The target is a metallophosphoesterase from Rhodobacterales, possibly a single domain of it.

Target sequence: MQKIVVFTDIHFVPEGETIIGLDPAARFAQGLAHAQKHHPDAARIVITGDLTHHGTDPEYRRLQAALADVQIPVSLMLGNHDRRGPFRSVFTDAPQTPEGFV

Starting nanobody, numbered sequentially along its chain: QVQLQESGGGLVQPGGSLRLSCAASGRTGNANAMSWFRQAPGKEREFVAVAFLRGDRAFYADSVQGRFTVSRDDAKNTVYLQMNSLKPEDTAVYYCAIEFMGGRIGFFMYWGQGTQVTVSS

In silico complex, binder last:
């Protein structure tokens, strides 16, 4: 049975930082490994914002690196803390943002 | 540029039905999918449903599976969300999003204020 796996508000921070004592990238990597092991037939992984905590290039590079080995197709959606400029400087294939992009 | 307009929200009693619409206009030619998300007060944004614009693939969050149905009118670039057997837990602002592909990654983009759905006795 096909399904969609959803992660929300992953809030990546720069390497070495934490949010309330937790490294978001480490938790996300564990979640991805679990999803790929137990739901390899998922049609899509949807990751909704906030993707990063500060909206900075290093945070988006960490996210990009975390996605490098993911085999399940991935979709991203930016949240309130995300910044379009740094995001597109890292995910260079992202389409130009239409007006009204929240 | 792309514009999305959500409509069809309202106040309904538990067990009732509503049909939401999301009309897309502008440069939509390379769109891969259209989807619904929702956000209730004090909660995180939640995926509801996605309709892939090629083929007949649609997927739903577990919380709405069997009660909600997406459909589309490709000629009008419009996606509908038929919501049946509504529960108070479905109360939220519902947002439409459109996905464009950049390489192998899809990018959902969304606009505006959404449309309010309130399920209350």
């Amino acid at each position: 049975m096909q399904k969609i796996v959803v992660f929300t508000d992953i809030h990546f921070v720069p390497e070495g930082e934490t949010i309330i004592g937790l490294d978001p990238a480490a938790r996300f990597a564990q979640g991805l490994a679990h999803a790929q092991k137990h739901h390899p037939d998922a049609a899509r992984i949807v990751i909704t914002g906030d993707l990063t905590h500060h909206g900075t290039d290093p945070e988006y590079r960490r996210l990009q690196a975390a996605l490098a080995d993911v085999q399940i197709p991935v979709s991203l959606m930016l949240g309130n803390h995300d910044r379009r400029g740094p995001f597109r400087s890292v995910f260079t294939d992202a389409p130009q943002t239409p007006e009204g992009f929240v | 540029q792309v514009q999305l307009q959500e409509s069809g929200g309202g106040l309904v009693q538990p067990g009732g039905s509503l049909r939401l619409s999301c009309a897309a206009s502008g440069r939509t030619g390379n769109a891969n999918a259209m989807s619904w998300f929702r956000q209730a007060p004090g909660k995180e944004r939640e995926f509801v449903a996605v309709a892939f614009l090629r083929g007949d693939r649609a997927f739903y969050a577990d919380s709405v599976q069997g009660r909600f149905t997406v459909s589309r009118d490709d000629a009008k670039n419009t996606v509908y969300l038929q919501m049946n057997s509504l529960k108070p837990e479905d109360t939220a602002v519902y947002y439409c999003a459109i996905e464009f592909m950049g390489g192998r990654i899809g990018f959902f983009m969304y606009w505006g204020q959404g449309t309010q759905v309130t399920v209350s006795s």

All structures and binding effects here are computed estimates that only experiments could confirm.

## Step 1: R104V

What happens when the binder's Arg104, a CDR3 residue that only grazes the target's Gln71 and Val74, becomes valine?

The swap is predicted to be deleterious, and the starting design stays as the parent sequence. The variant has no reliable pose. Arginine's slight contacts do not explain the loss, though a charged side chain may suit this peripheral spot better than a hydrophobic one.

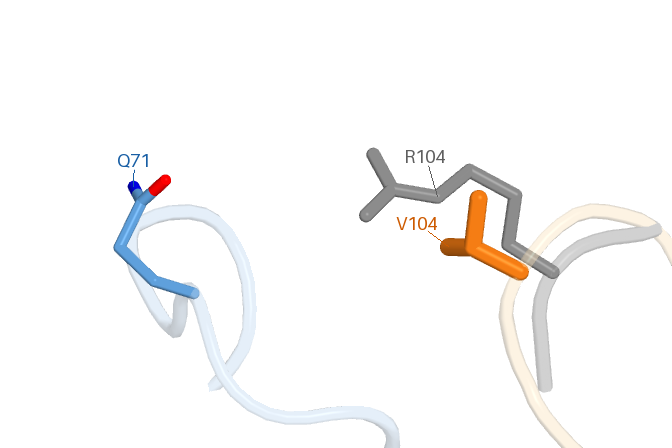
R104V near the target's Gln71, with the old side chain in gray, the new one in orange and target residues in blue. Each close-up shows one of several predicted models, with close polar atoms joined by dashes; the description keeps to bonds found in a majority of the models.

## Step 2: E99Y

Glu99 in the binder's CDR3 forms a salt bridge with the target's Arg44 and a hydrogen bond to its Ser75. How does tyrosine fare there?

It is predicted to bind far worse and is dropped. No convincing complex emerges, probably because a bulky, neutral ring cannot replace the carboxylate that pairs with Arg44.

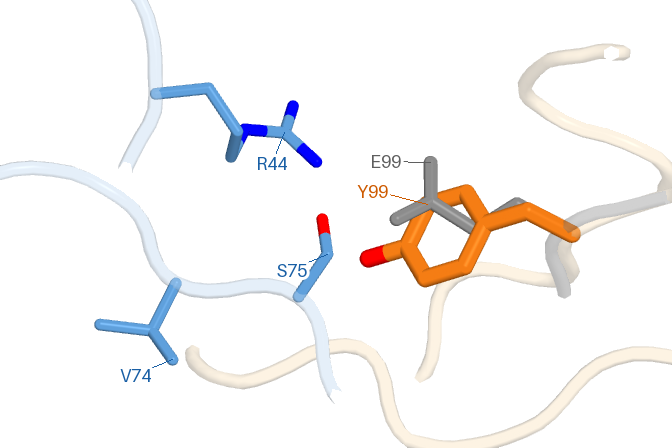
E99Y laid onto the parent's pose, with the target's Arg44, Val74 and Ser75.

## Step 3: F107W

The binder's Phe107, in CDR3, rests against Leu76, Phe87, Phe91, Ala94 and Pro95 of the target. What does tryptophan do in this hydrophobic patch?

The modelled interface deteriorates, so phenylalanine stays. Tryptophan keeps those partners and adds the target's Asp93. Elsewhere, the binder's Arg104 gains a backbone hydrogen bond with the target's Val74, while the binder's Glu44 comes near the like-charged target residue Asp50. That repulsion or a poorer fit of the larger ring could be responsible.

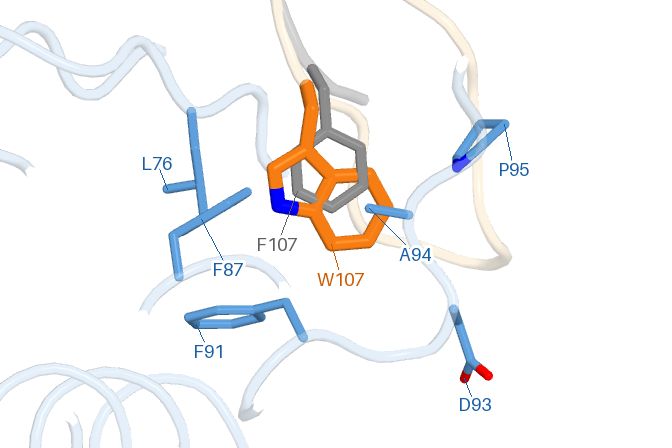
F107W among the target's Leu76, Phe87, Phe91, Asp93, Ala94 and Pro95.

## Step 4: I105S

What if Ile105, which the binder's CDR3 presses against the target's Leu76 and Phe91, is swapped for serine?

This is expected to hurt badly, and the parent sequence is unchanged. The binder cannot be placed with confidence. Serine is likely too small and polar to cover these hydrophobic side chains.

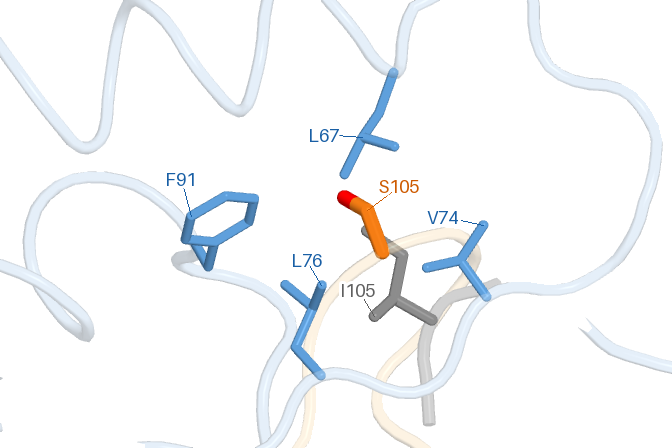
I105S with the target's Leu67, Val74, Leu76 and Phe91.

## Step 5: I105N

How does asparagine compare with the binder's Ile105 in that same contact with the target's Leu76 and Phe91?

It is computed to be strongly unfavorable and is discarded. Again the pose is uncertain. Asparagine is close to isoleucine in size, which suggests that the position needs nonpolar surface as well as bulk.

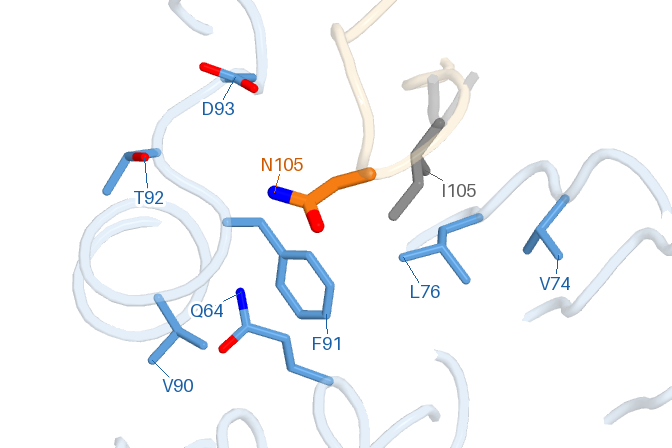
I105N overlaid on the parent's pose, near the target's Val74, Leu76 and Phe91.

## Step 6: R104F

What comes of putting phenylalanine in place of the binder's Arg104, which lies lightly against the target's Gln71 and Val74?

The variant is predicted to bind worse, so arginine remains. No dependable binding mode appears. Both a small and a large hydrophobic residue now fall short, perhaps because the position favors polarity, but the contacts offer no firm explanation.

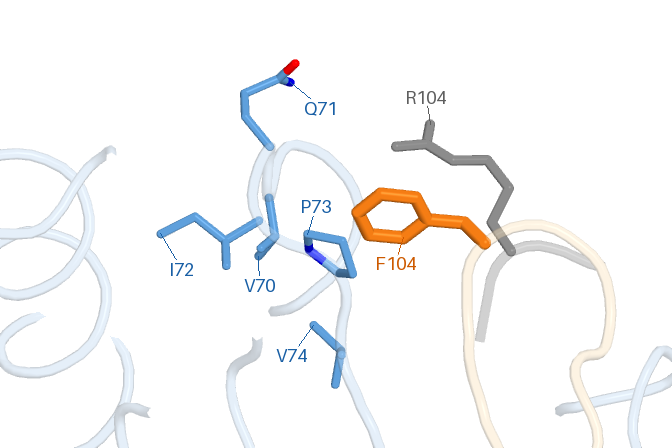
R104F beside the target's loop and strand from Val70 to Val74.

## Step 7: F107H

The binder's Phe107 sits amid the target's Leu76, Phe87, Phe91, Ala94 and Pro95. What is the effect of histidine here?

The swap is predicted to be deleterious and is not kept. Its pose is in doubt. Histidine is aromatic but smaller and more polar, so it presumably matches these nonpolar neighbors less well.

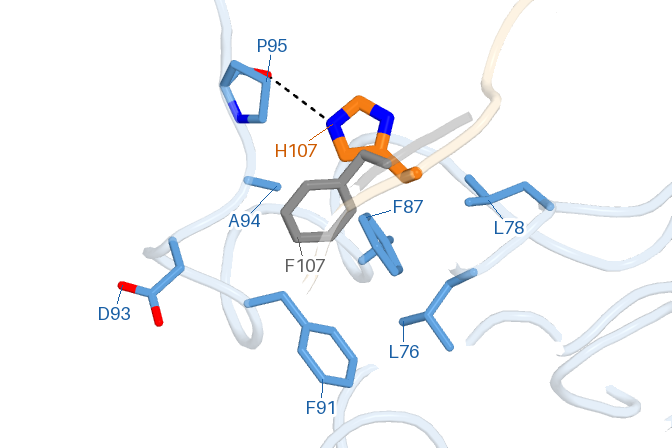
H107 in the F107H swap, with the target's Leu76, Phe87, Phe91 and Pro95.

## Step 8: G102D

Gly102 in the binder's CDR3 just brushes the target's Asp93. What follows when it becomes aspartate?

The modelled interface deteriorates sharply, and glycine is retained. There is no trustworthy pose to inspect. A new negative charge may be repelled by Asp93, or the loop may need glycine's backbone freedom.

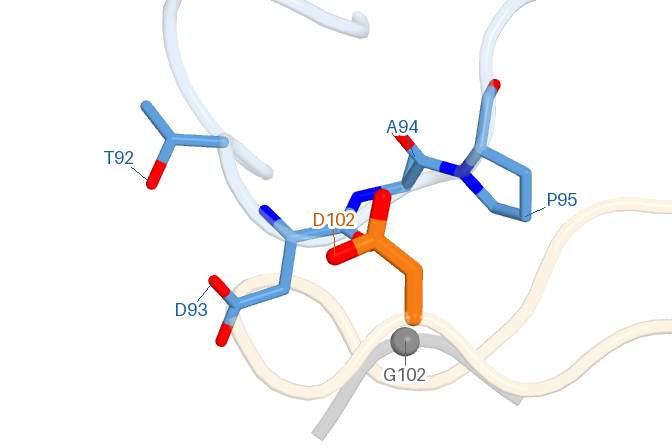
G102D laid onto the parent's pose, near the target's Thr92, Asp93, Ala94 and Pro95.

## Step 9: F59S

Phe59, in the binder's CDR2, lies against the target's Gln2, Ile4 and Ala43. What does serine make of this site?

The swap is predicted to be neutral, and the parent sequence keeps phenylalanine. Serine still touches Ile4 and hydrogen-bonds to the backbone of Gln2. On the binder, Phe52 picks up Ile4 as Phe47 loses it, and Arg57 reaches Gln2. These adjustments may offset the missing ring.

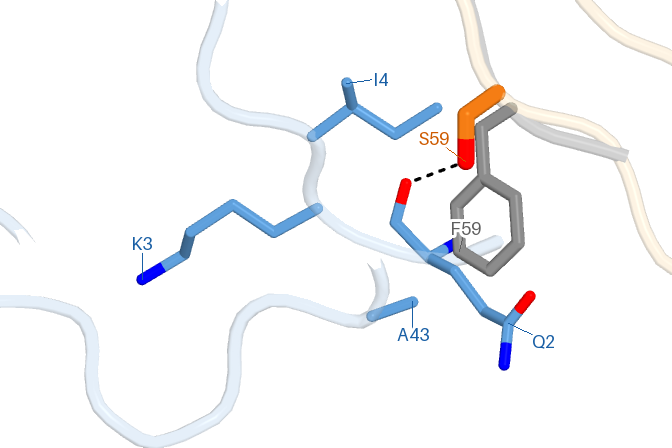
F59S with the target's Gln2, Lys3, Ile4 and Ala43.

## Step 10: G106S

The binder's Gly106, in CDR3, makes backbone hydrogen bonds with the backbone of Val74 and Leu76 in a target strand. How does serine do in its place?

It is expected to hurt a great deal and is set aside. The complex has no well-defined arrangement. Serine may cost glycine's flexibility while offering little packing in return, though that is conjecture.

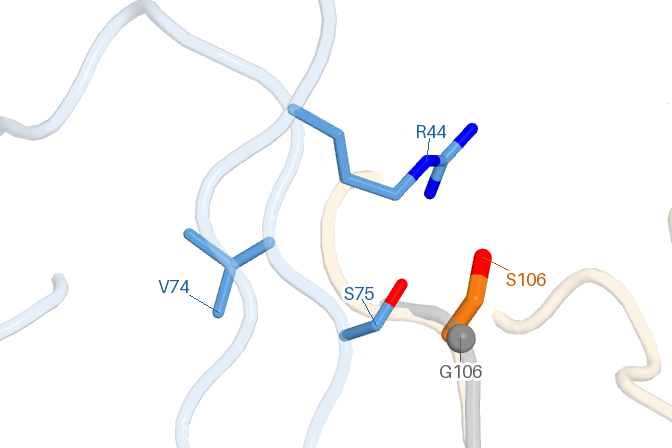
G106S next to the target's Arg44, Val74 and Ser75.

## Step 11: G106F

And what if the binder's Gly106, with its backbone bonds to the target's Val74 and Leu76, becomes phenylalanine?

This variant is predicted to bind better and becomes the parent sequence. The backbone bonds survive, and the ring settles against the target's Arg44, Pro73, Val74 and Ser75. The binder's Phe52 also gains contact with the target's Ile4. There is evidently room for a side chain, and a broad ring seems to supply packing that serine cannot.

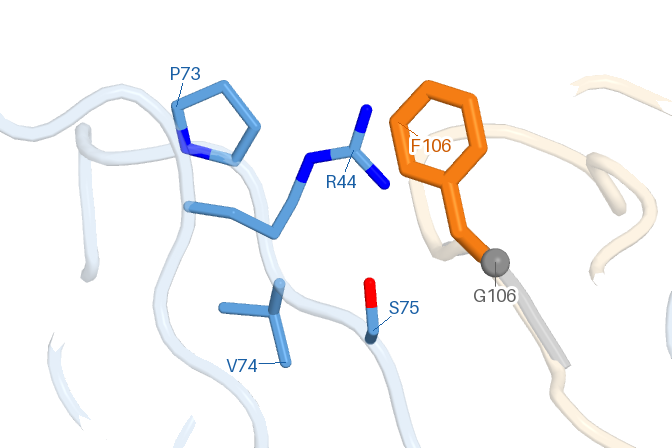
G106F with the target's Arg44, Pro73, Val74 and Ser75.

## Step 12: Y110V

In the new parent, Tyr110 of the binder's CDR3 hydrogen-bonds to the backbone of the target's Gln96 and touches its Thr97, Pro98 and Phe101. What does valine change?

The swap is computed to be highly unfavorable, so tyrosine stays. Valine holds no lasting contact, and the pose shifts. The binder's Arg45, Ile105 and Phe106 lose the target's Met77, Leu76 and Arg44, respectively, while its Phe37 and Ile105 find new partners. Tyrosine's reach probably helps hold the binder in position.

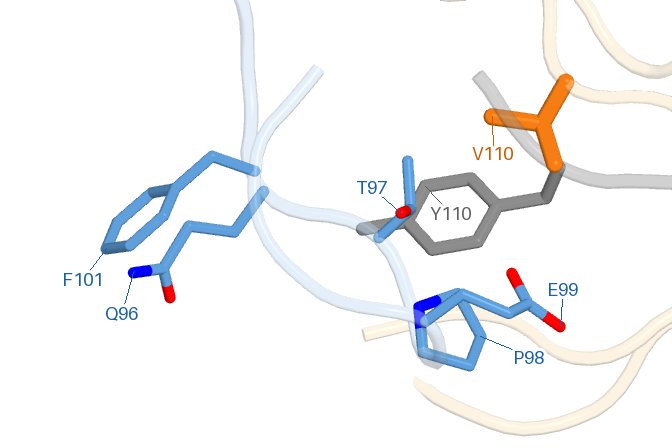
Y110V near the target's Gln96, Thr97, Pro98 and Phe101.

## Step 13: F107V

What happens if valine takes over from the binder's Phe107 against the target's Leu76, Phe87, Phe91, Ala94 and Pro95?

The design is predicted to bind much worse and is dropped. No credible pose is found. Valine is hydrophobic but likely too short to span the patch. Taken with tryptophan and histidine, it points to a need for both phenylalanine's size and its nonpolar character.

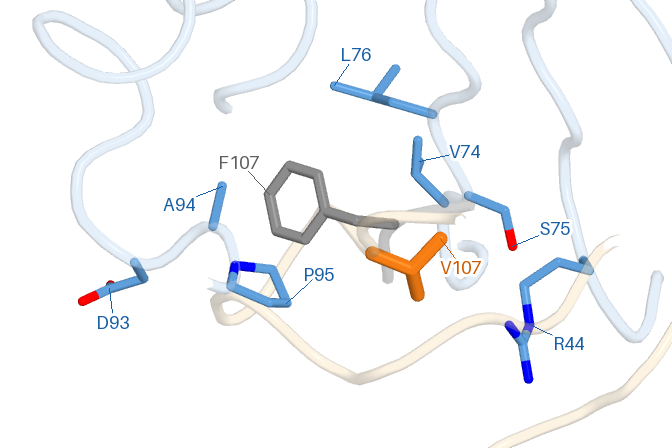
F107V overlaid on the parent's pose, with the target's Leu76, Asp93, Ala94 and Pro95.

## Step 14: I105Y

The binder's Ile105 contacts the target's Leu76 and Phe91. How does tyrosine compare?

The modelled interface improves, and the swap joins G106F in the parent sequence. Tyrosine keeps Phe91 and trades Leu76 for the target's Val74 and the helix residue Leu67. Its ring appears to cover more of the hydrophobic surface, something serine and asparagine are poorly equipped to do.

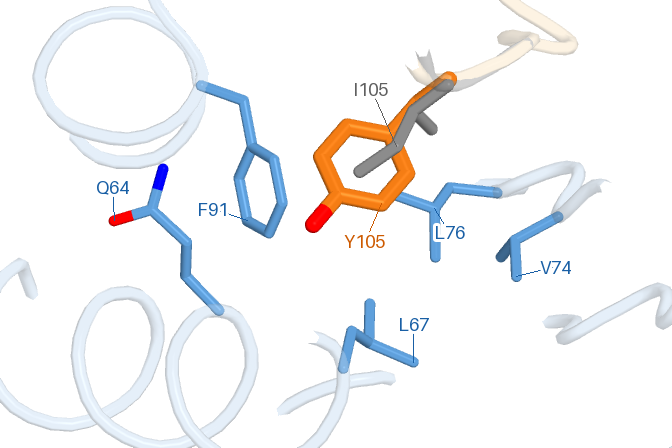
I105Y with the target's Gln64, Leu67, Val74, Leu76 and Phe91.

## Step 15: M109N

In the current parent, the backbone of Met109 in the binder's CDR3 hydrogen-bonds to the target's Arg84. What is the result of asparagine here?

Little change in binding is expected, and methionine stays. Asparagine instead hydrogen-bonds to the backbone of the target's Pro95 and touches its Val102, while the binder's Trp111 loses the target's Leu78. The gains and losses seem to cancel.

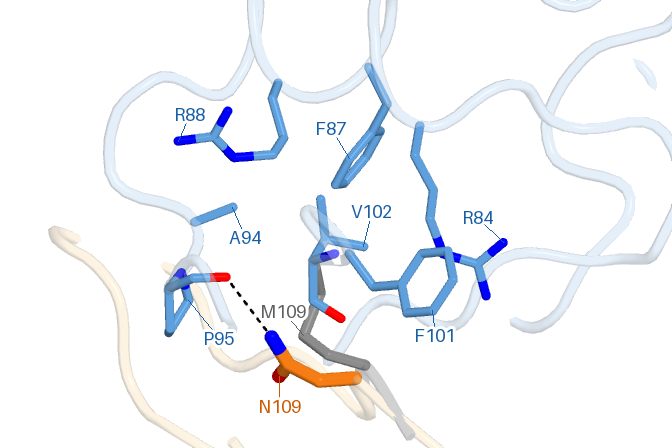
M109N near the target's Arg84, Pro95 and Val102.

## Step 16: M101F

Met101 in the binder's CDR3 makes only glancing contact with the target's Pro95. What does phenylalanine do there?

The swap is predicted to be beneficial and enters the parent sequence. The new ring has no persistent target contact, but its neighbors rearrange. The backbones of the binder's Arg104 and Tyr105 now hydrogen-bond to the target's Asp93, and Tyr105 reaches its Leu76. Meanwhile the binder's Phe100, Arg104 and Tyr110 lose the target's Pro95, Ala68 and Phe101, respectively. The benefit may be indirect, arising from the loop's shape.

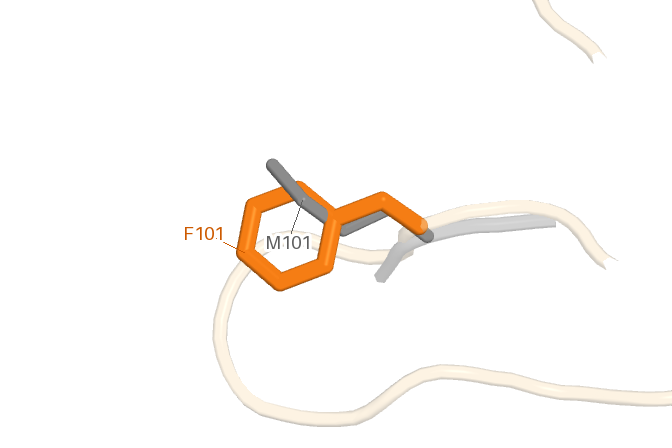
M101F, with no target residue close enough to be drawn.

## Step 17: F108L

Phe108 in the binder's CDR3 lies over the target's Ser75 and Met77 and pairs backbone to backbone with its Leu76. How does leucine fare?

It is computed to be very unfavorable and is not adopted. The variant's placement is unresolved. Leucine could in principle make the same backbone bond, so the flat ring's packing on the strand is probably what is missed.

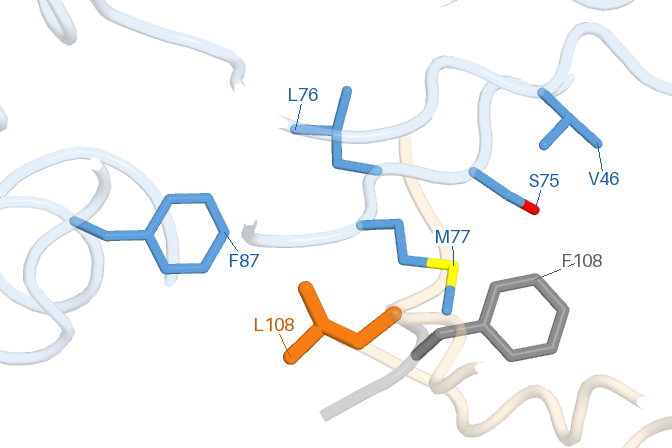
F108L with the target's Val46, Ser75, Leu76 and Met77.

## Step 18: F59Q

The binder's Phe59 now touches the target's Gln2, Lys3, Ile4 and Ala43. What if it becomes glutamine?

The modelled interface deteriorates markedly, leaving the parent sequence as it is. Glutamine hydrogen-bonds to the backbone of Gln2 and touches Gln2 and Ile4, but loses Lys3 and Ala43. The binder's Phe47 and Tyr110 regain the target's Ile4 and Phe101, respectively. Serine makes similar contacts in an earlier parent and is predicted to be neutral, so the contacts do not explain this large loss.

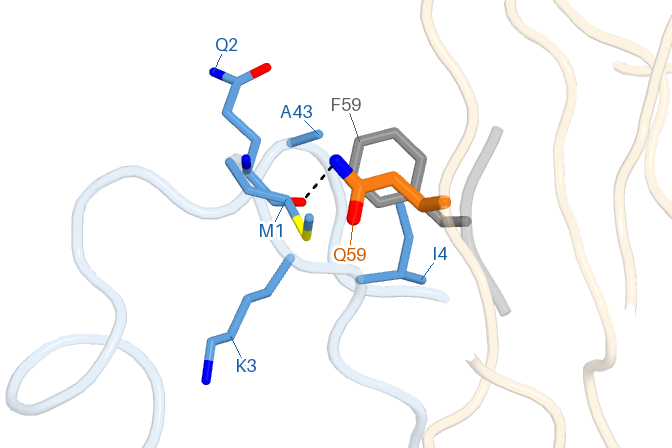
F59Q with the target's Gln2, Lys3, Ile4 and Ala43.

## The resulting design

The best design carries G106F, I105Y and M101F. It is predicted to bind far better than the starting nanobody, with a confidently modelled interface.

Final sequence: QVQLQESGGGLVQPGGSLRLSCAASGRTGNANAMSWFRQAPGKEREFVAVAFLRGDRAFYADSVQGRFTVSRDDAKNTVYLQMNSLKPEDTAVYYCAIEFFGGRYFFFMYWGQGTQVTVSS

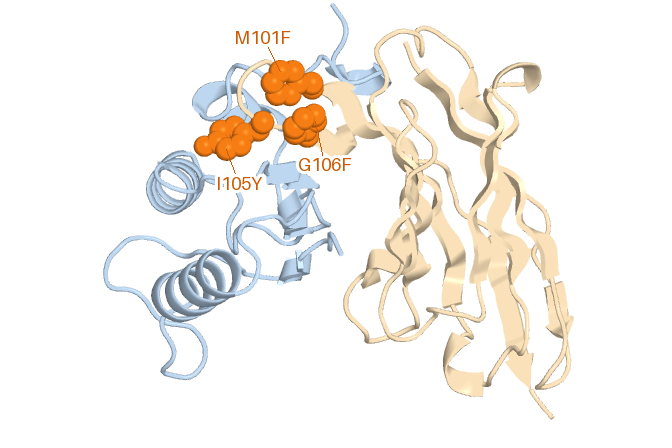
The whole final complex, with the target in pale blue, the binder in pale orange and the side chains that differ from the start as orange spheres.

## What does this target want from a binder?

The predictions favor a CDR3 that pairs with the target's Val74 to Met77 strand through the backbone of binder positions 106 and 108 and covers the surrounding surface with aromatic rings. Tyrosine at 105 reaches the target's Leu67 and Phe91. Phenylalanine suits 106 beside the target's Arg44 and Pro73, 107 in the patch around its Phe87 and Phe91, and 108 over its Met77.

Around that core, they favor the binder's Glu99 for the salt bridge to the target's Arg44, along with Gly102, Arg104, Tyr110 and, apparently for loop shape, Phe101. The binder's Phe37, Arg45, Phe47 and Phe52 add contacts but go untested. Position 109 tolerates asparagine, and 59 tolerates serine but not glutamine, each in the parent tried.

They disfavor small polar side chains at binder positions 105 and 106, shorter aliphatic ones at 107, 108 and 110, tryptophan or histidine at 107, hydrophobic replacements at 104, and aspartate at 102 near the target's Asp93.